# Shaping a nanobody against a DUF3145 protein

An arginine on a helix stands out in this site, touched by two binder loops at once. It belongs to our target, a DUF3145 domain-containing protein from Actinomycetota. The binder is a 118-residue nanobody. Every structure and effect on binding described here comes from computation rather than experiment.

Target sequence: MQRLVTPSAQLSVRGLLTIHSAPSALRRHIDWAIQNIVGADAALNWLPQPMLVGTFKAKCQFNGRQGFGAEIASTLRSWHYLNFEVQEAHENGGELFRFTPELGLHRAVTDLSGGVLLSEFVINKVMQKAFDEDSMREGFALAMGTAWDSQLEKFRGAGMAETARLHAI

Starting binder: EVQLVESGGGLVQPGRSLTLSCAASGFDFSVFYSGWYRQAPGKQRELVASISTVTEHYADSVKGRFTISRDNAKNSIYLQMNSLRPEDTALYYCARRHMGGSVTDAVWGQGTQVTVSS

Backbone model:
Amino acid sequence: MQRLVTPSAQLSVRGLLTIHSAPSALRRHIDWAIQNIVGADAALNWLPQPMLVGTFKAKCQFNGRQGFGAEIASTLRSWHYLNFEVQEAHENGGELFRFTPELGLHRAVTDLSGGVLLSEFVINKVMQKAFDEDSMREGFALAMGTAWDSQLEKFRGAGMAETARLHAI
Amino acid sequence: EVQLVESGGGLVQPGRSLTLSCAASGFDFSVFYSGWYRQAPGKQRELVASISTVTEHYADSVKGRFTISRDNAKNSIYLQMNSLRPEDTALYYCARRHMGGSVTDAVWGQGTQVTVSS
Repeated sequence: MQRLVTPSAQLSVRGLLTIHSAPSALRRHIDWAIQNIVGADAALNWLPQPMLVGTFKAKCQFNGRQGFGAEIASTLRSWHYLNFEVQEAHENGGELFRFTPELGLHRAVTDLSGGVLLSEFVINKVMQKAFDEDSMREGFALAMGTAWDSQLEKFRGAGMAETARLHAI
Repeated sequence: EVQLVESGGGLVQPGRSLTLSCAASGFDFSVFYSGWYRQAPGKQRELVASISTVTEHYADSVKGRFTISRDNAKNSIYLQMNSLRPEDTALYYCARRHMGGSVTDAVWGQGTQVTVSS
């Protein structure tokens, strides 16, 4: 007897990979990994990262089925030296992935306005582990991914003119 | 330093249009959620429209009348407001927030007044 499974409809997504820093030697490996996931036409236009001399930054927009962001993040997290983020959106919300060497990978489900959604389970775990106000605030910062934003902020700076001035140091 | 500067507000008659502009310095719009919020007297600040590199979102009260857009070369976002109504009267703010961040942690502009009246 053969079991029939009805495939679920997949949402079409739009996404952005932002690599804030990568060692020079990894650039071609990252290029190949991204092309293998999202298609051979994907291009990463690597530029020097002035906030970490000797490293490089790039952005790549992608489109496709839901789950490309998760696959990109899962692949890139194996390179522990990276700083990156991946945004993925569909008509019902989205996913956000942020990675730093110190904190590792954070995944969030987002609503249509880009806000992080926390389940009751996650909220309760933060509250159960907390032993004072500071530990509770830190727990929620980790759960919401705000701690990642604190580490990534230095890379999210101004355009080319400000970047040129920072190269002078 | 992160700065947001709104412009384009004014007094207009019902049914007319305005375009609001928000110019940013000190950060890259492409990695943030940005948007327009408004606050009428005696009311809480409410989302009007938001934009990121990957999505746009509108409040139900403005769908079909307002359009948000972004110009990465000018590091600016815009709000095209058509078919304006008296209830659109408010102080309009541009804001930047992290993807996943709270509006209480957003960076705000000073606001531009829109008044829709005969």

With each chain numbered sequentially, rather than by antibody convention, that arginine is target Arg156. The binder's CDR1 and CDR3 loops meet it, while CDR2 lies against the target's strands. Each candidate makes one substitution in the incumbent, the best binder so far.

## 1. Gly100 to Ile

Introducing Gly100 to Ile into CDR3 sharply lowers predicted affinity. The glycine forms a backbone hydrogen bond with target Gly114, whereas the variant cannot be placed reliably. There may be no room for a side chain, so glycine stays.

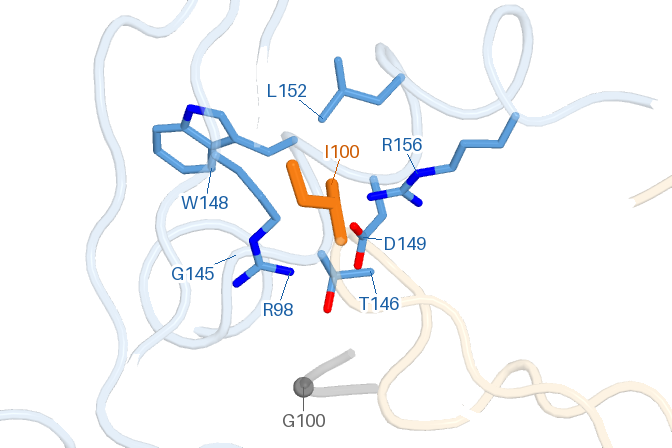
Gly100 (gray) to Ile (orange), overlaid on the earlier pose, with target residues including Arg98, Trp148 and Asp149 in blue. The close-ups each come from a single predicted structure, whose polar contacts are dashed; the text goes by what most predictions agree on, which may be fewer bonds.

## 2. Val54 to Leu

Relative to the incumbent, Val54 to Leu is predicted to bind about the same. Both CDR2 residues rest against target Arg14, Gly15, Gln87 and Ala89. Leucine gives up target Leu16, and binder Thr55 leaves target Ala89, apparently at little cost. Valine is retained.

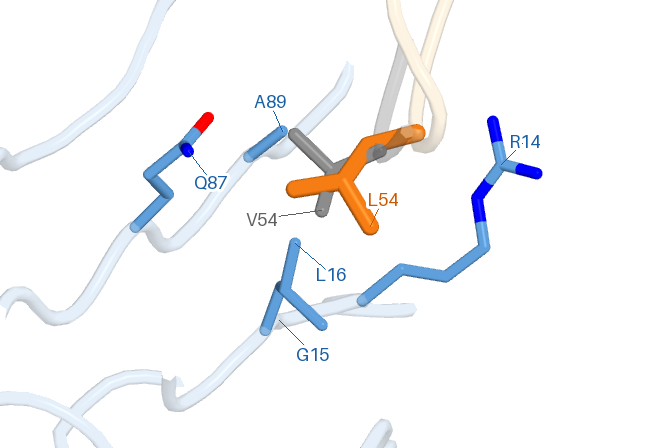
Val54 to Leu beside target Arg14, Leu16, Gln87 and Ala89.

## 3. Asp28 to Trp

There is reason to expect that Asp28 to Trp makes binding weaker. This CDR1 aspartate forms a salt bridge with target Lys59 and a backbone hydrogen bond with target Arg156. Tryptophan yields no dependable pose, plausibly because it replaces a complementary charge with bulk. Aspartate remains.

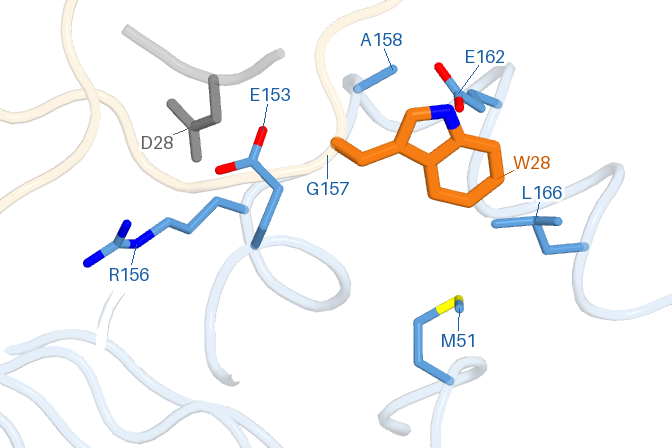
Asp28 to Trp, overlaid on the earlier pose near target Glu153, Arg156 and Gly157.

## 4. Val31 to Arg

When it comes to Val31 to Arg, modelled binding gets far worse. The CDR1 valine nestles against target Thr18 and Arg156, while the variant's placement is uncertain. A long, positive side chain may crowd or repel the target arginine. We keep valine.

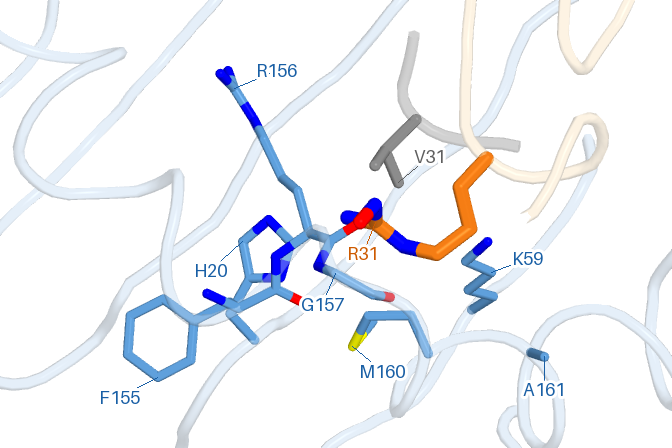
Val31 to Arg with target His20, Lys59 and Arg156.

## 5. Tyr33 to Ile

In the modelled complex, the Tyr33 to Ile variant binds far more favorably than the incumbent. This CDR1 tyrosine hydrogen-bonds to the backbone of target Leu112 and contacts target Ser113 and Gly114. Isoleucine keeps only Ser113, while binder Met99 gains target Gly114 and binder Thr55 loses target Ala89.

These contacts do not explain so large a gain, though the aromatic ring may fit this target loop poorly. Ile33 is carried forward.

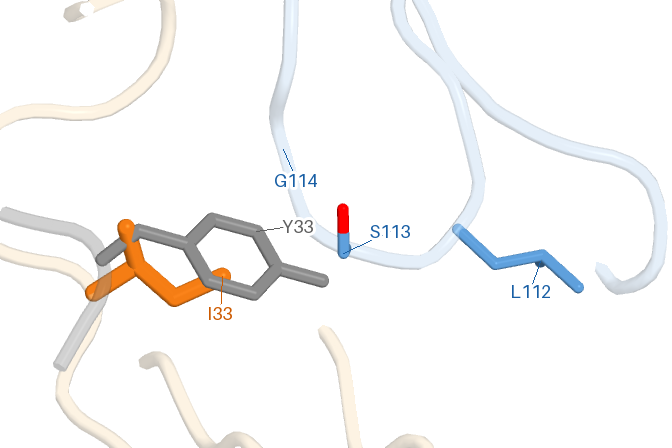
Tyr33 to Ile beside target Leu112, Ser113 and Gly114.

## 6. Val54 to Ala

Introducing Val54 to Ala greatly reduces predicted affinity. Alanine holds on to target Arg14 but loses Gly15, Gln87 and Ala89, and binder Met99 also leaves target Gln87. Since leucine is tolerated, the position seems to need enough nonpolar bulk to cover the strands. Valine stays.

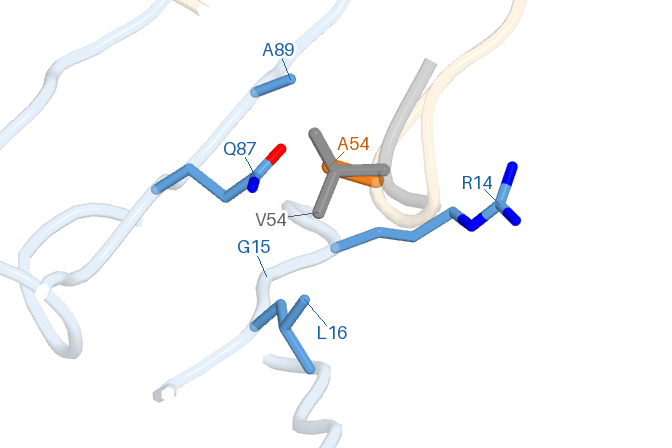
Val54 to Ala with target Arg14, Gly15, Gln87 and Ala89.

## 7. Ile33 to Arg

Relative to the incumbent, Ile33 to Arg is expected to bind better. Where isoleucine simply leans on target Ser113, arginine hydrogen-bonds to its backbone and reaches target Gly114. A flexible hydrogen-bond donor plausibly suits exposed loop backbone.

Elsewhere, binder Asp28 and Ser30 gain backbone hydrogen bonds to target Arg156 and Gln87, respectively, although CDR3 sheds some contacts. This candidate becomes the incumbent.

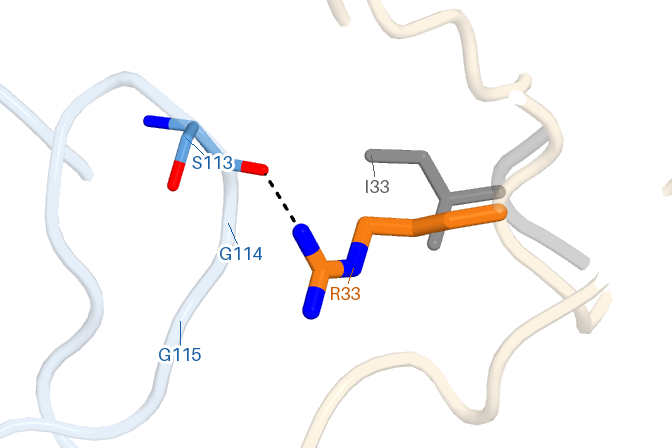
Ile33 to Arg beside target Ser113, Gly114 and Gly115.

## 8. Phe27 to Gln

We can expect Phe27 to Gln to make binding much weaker. Phenylalanine only grazes target Arg156, Gly157 and Ala158, and glutamine only Gly157, so direct contacts explain little. The ring may instead support the shape of CDR1, consistent with binder Val31 losing target Glu85. Phenylalanine is kept.

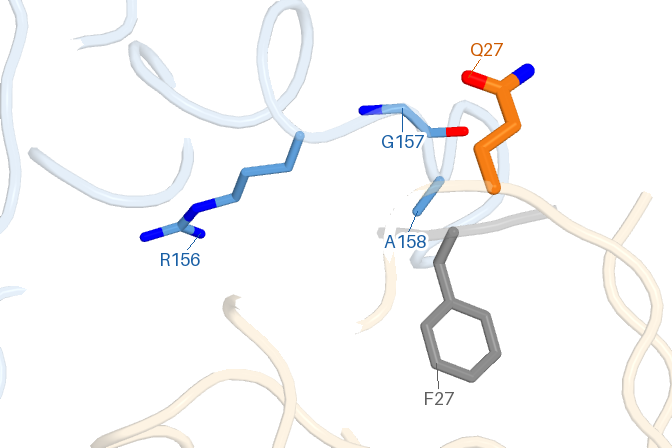
Phe27 to Gln near target Arg156, Gly157 and Ala158.

## 9. Val31 to Gln

With Val31 to Gln, predicted binding stays about where it was. Glutamine preserves contact with target Thr18 and Arg156, trades Glu85 for His20, and adds a hydrogen bond to Thr18. Gains and losses appear to balance, and the incumbent stands.

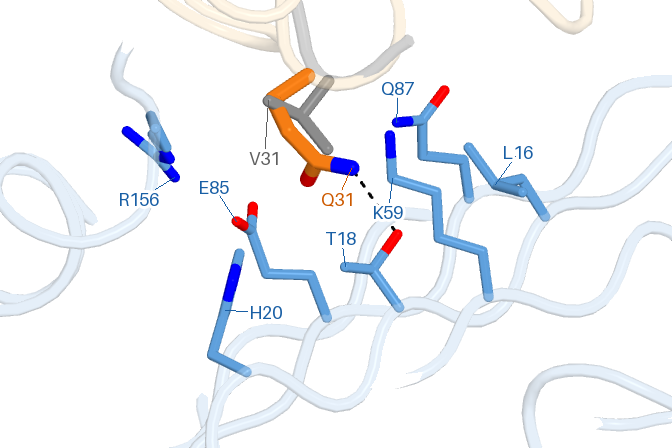
Val31 to Gln among target Thr18, His20, Glu85 and Arg156.

## 10. His98 to Leu

In the computed complex, the His98 to Leu variant binds far less favorably than the incumbent. Both CDR3 residues touch target Asp149, but leucine cannot reproduce histidine's hydrogen bond to target Glu153. This acidic helix face probably prefers a polar partner, so histidine remains.

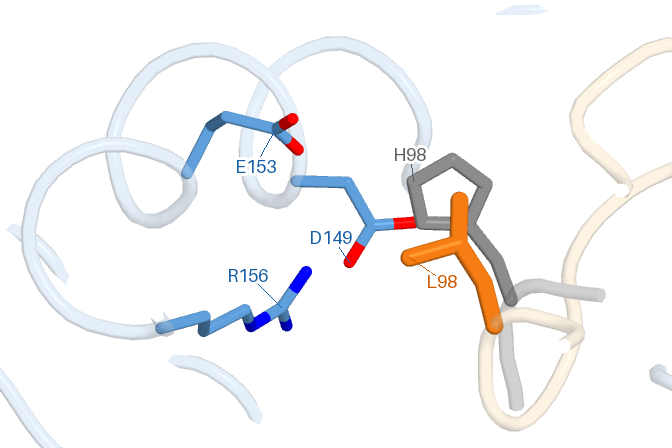
His98 to Leu beside target Asp149, Glu153 and Arg156.

## 11. His57 to Tyr

Introducing His57 to Tyr into CDR2 leaves predicted affinity essentially unchanged. Either ring lies against target Leu112 and Ser113, suggesting that both supply a suitable flat surface. Binder Arg33 adds packing against target Ser113 without evident benefit, and histidine is retained.

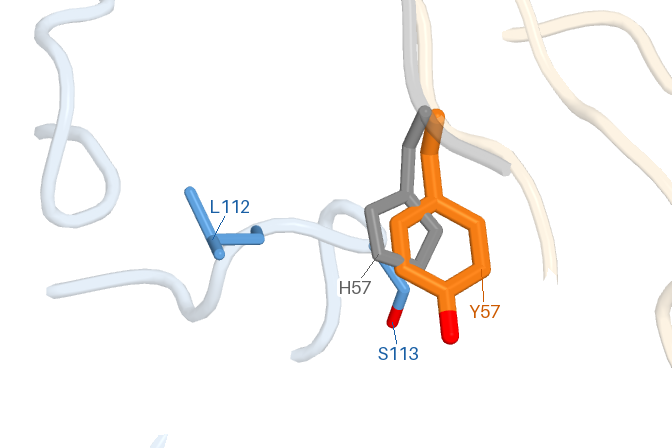
His57 to Tyr with target Leu112 and Ser113.

## 12. Val31 to Thr

Compared with the incumbent, Val31 to Thr is predicted to bind far worse. Threonine resembles valine in shape and still touches target Thr18 and Glu85, but it loses Arg156. The tolerated glutamine keeps that contact, so its loss may matter more than polarity itself. Valine stays.

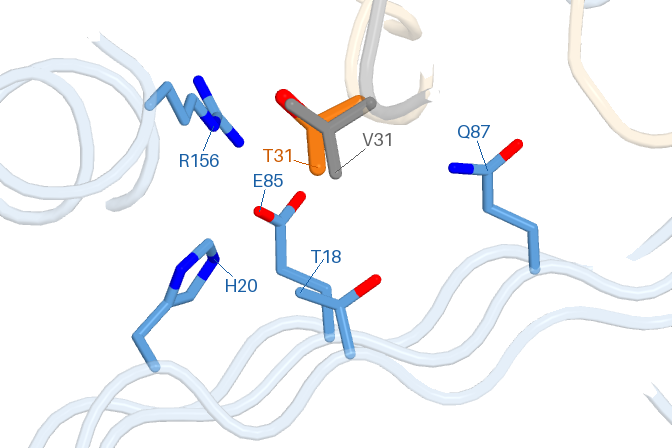
Val31 to Thr among target Thr18, Glu85 and Arg156.

## 13. Arg33 to Ser

There is reason to expect weaker binding from Arg33 to Ser. Serine still hydrogen-bonds to the backbone of target Ser113 but falls short of Gly114. Binder Ser30, Val31 and His57 also lose contacts, while CDR3 gains some. Arginine may seat CDR1 better, and it is kept.

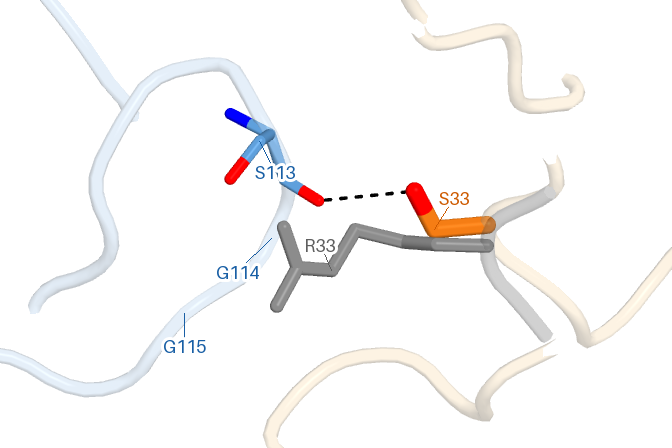
Arg33 to Ser beside target Ser113, Gly114 and Gly115.

## 14. Gly26 to Tyr

When it comes to Gly26 to Tyr, computed binding gets much worse. This CDR1 glycine merely brushes target Gly157 and Ala158, whereas tyrosine settles against target Ala161 and Ala164. The added contact does not explain the decline; perhaps the loop needs glycine's backbone freedom. Glycine remains.

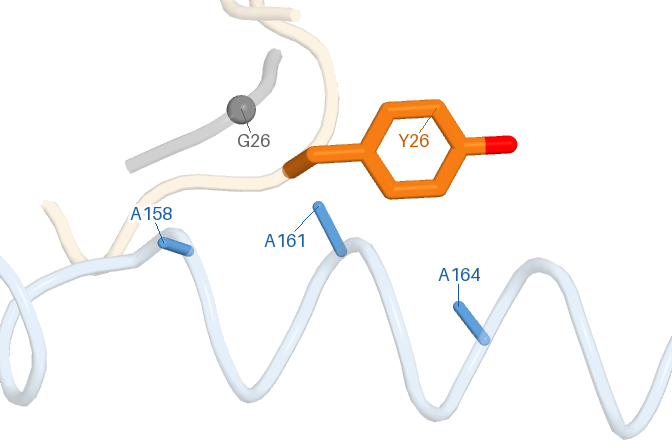
Gly26 to Tyr near target Ala158, Ala161 and Ala164.

## 15. Gly100 to Asp

As modelled, the Gly100 to Asp variant binds far less favorably than the incumbent. Glycine now only skims target Leu96, Arg98, Val116 and Met144, yet aspartate leaves the binding pose unresolved. With charged and nonpolar replacements both disfavored, space or backbone geometry is the likely constraint. We keep glycine.

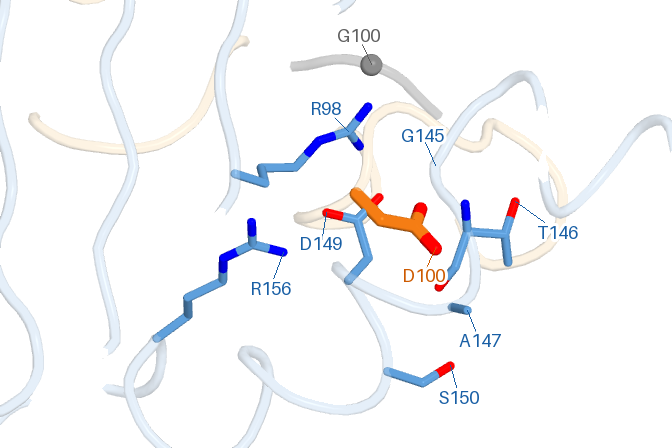
Gly100 to Asp, overlaid on the earlier pose near target Arg98, Thr146 and Asp149.

## 16. Ser30 to Asp

Introducing Ser30 to Asp into CDR1 raises predicted affinity. Serine's hydrogen bond to target Lys59 becomes a salt bridge, and the backbone bond to target Gln87 persists. Aspartate also presses against target Leu16 and Lys59. That lysine now pairs with both binder Asp28 and Asp30, which plausibly accounts for the gain. The substitution is adopted.

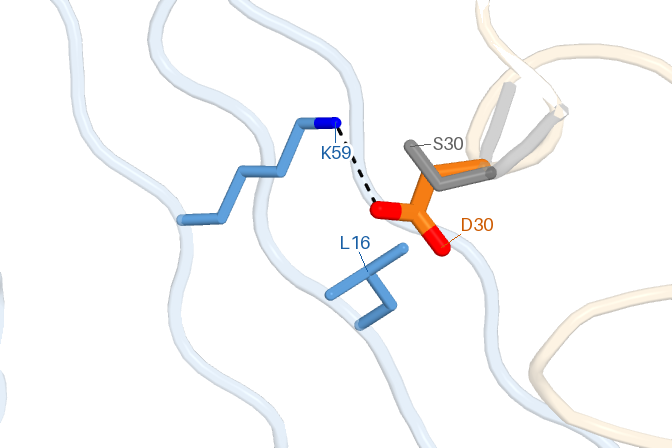
Ser30 to Asp beside target Leu16 and Lys59.

## The resulting design

The best design overall is candidate 16, which differs from the start by Ser30 to Asp and Tyr33 to Arg. It is predicted to bind far better than the starting binder, with a confidently modelled interface.

Final binder: EVQLVESGGGLVQPGRSLTLSCAASGFDFDVFRSGWYRQAPGKQRELVASISTVTEHYADSVKGRFTISRDNAKNSIYLQMNSLRPEDTALYYCARRHMGGSVTDAVWGQGTQVTVSS

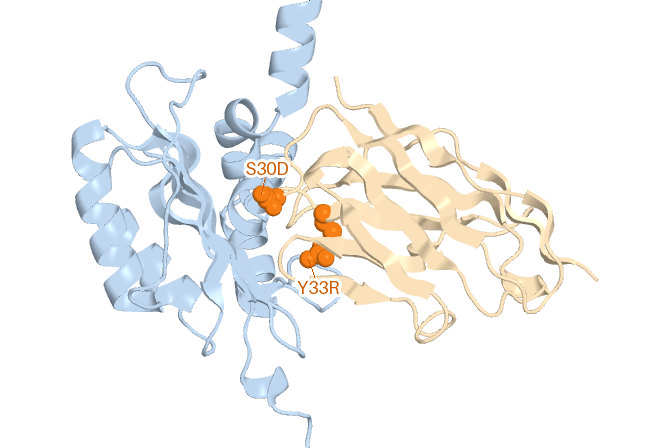
The whole final complex, with the target pale blue, the binder pale orange, and binder Asp30 and Arg33 as orange spheres.

## What this target wants

In CDR1, the predictions favor acidic side chains at binder positions 28 and 30, both paired with target Lys59. Position 31 does best with a neutral residue that touches target Thr18 and Arg156, as valine and glutamine do. At position 33, arginine's reach to the backbone of the target loop is preferred over isoleucine, serine or tyrosine.

In the other loops, they favor valine or leucine at binder position 54 against the target's strands, accept histidine or tyrosine at 57, and prefer a hydrogen-bonding histidine at 98 facing target Glu153.

The predictions argue against shrinking binder Val54, putting tryptophan at 28, arginine or threonine at 31, or leucine at 98. They also favor preserving binder Gly26, Phe27 and Gly100, where the replacements tried are costly even though these residues make little direct contact with the target.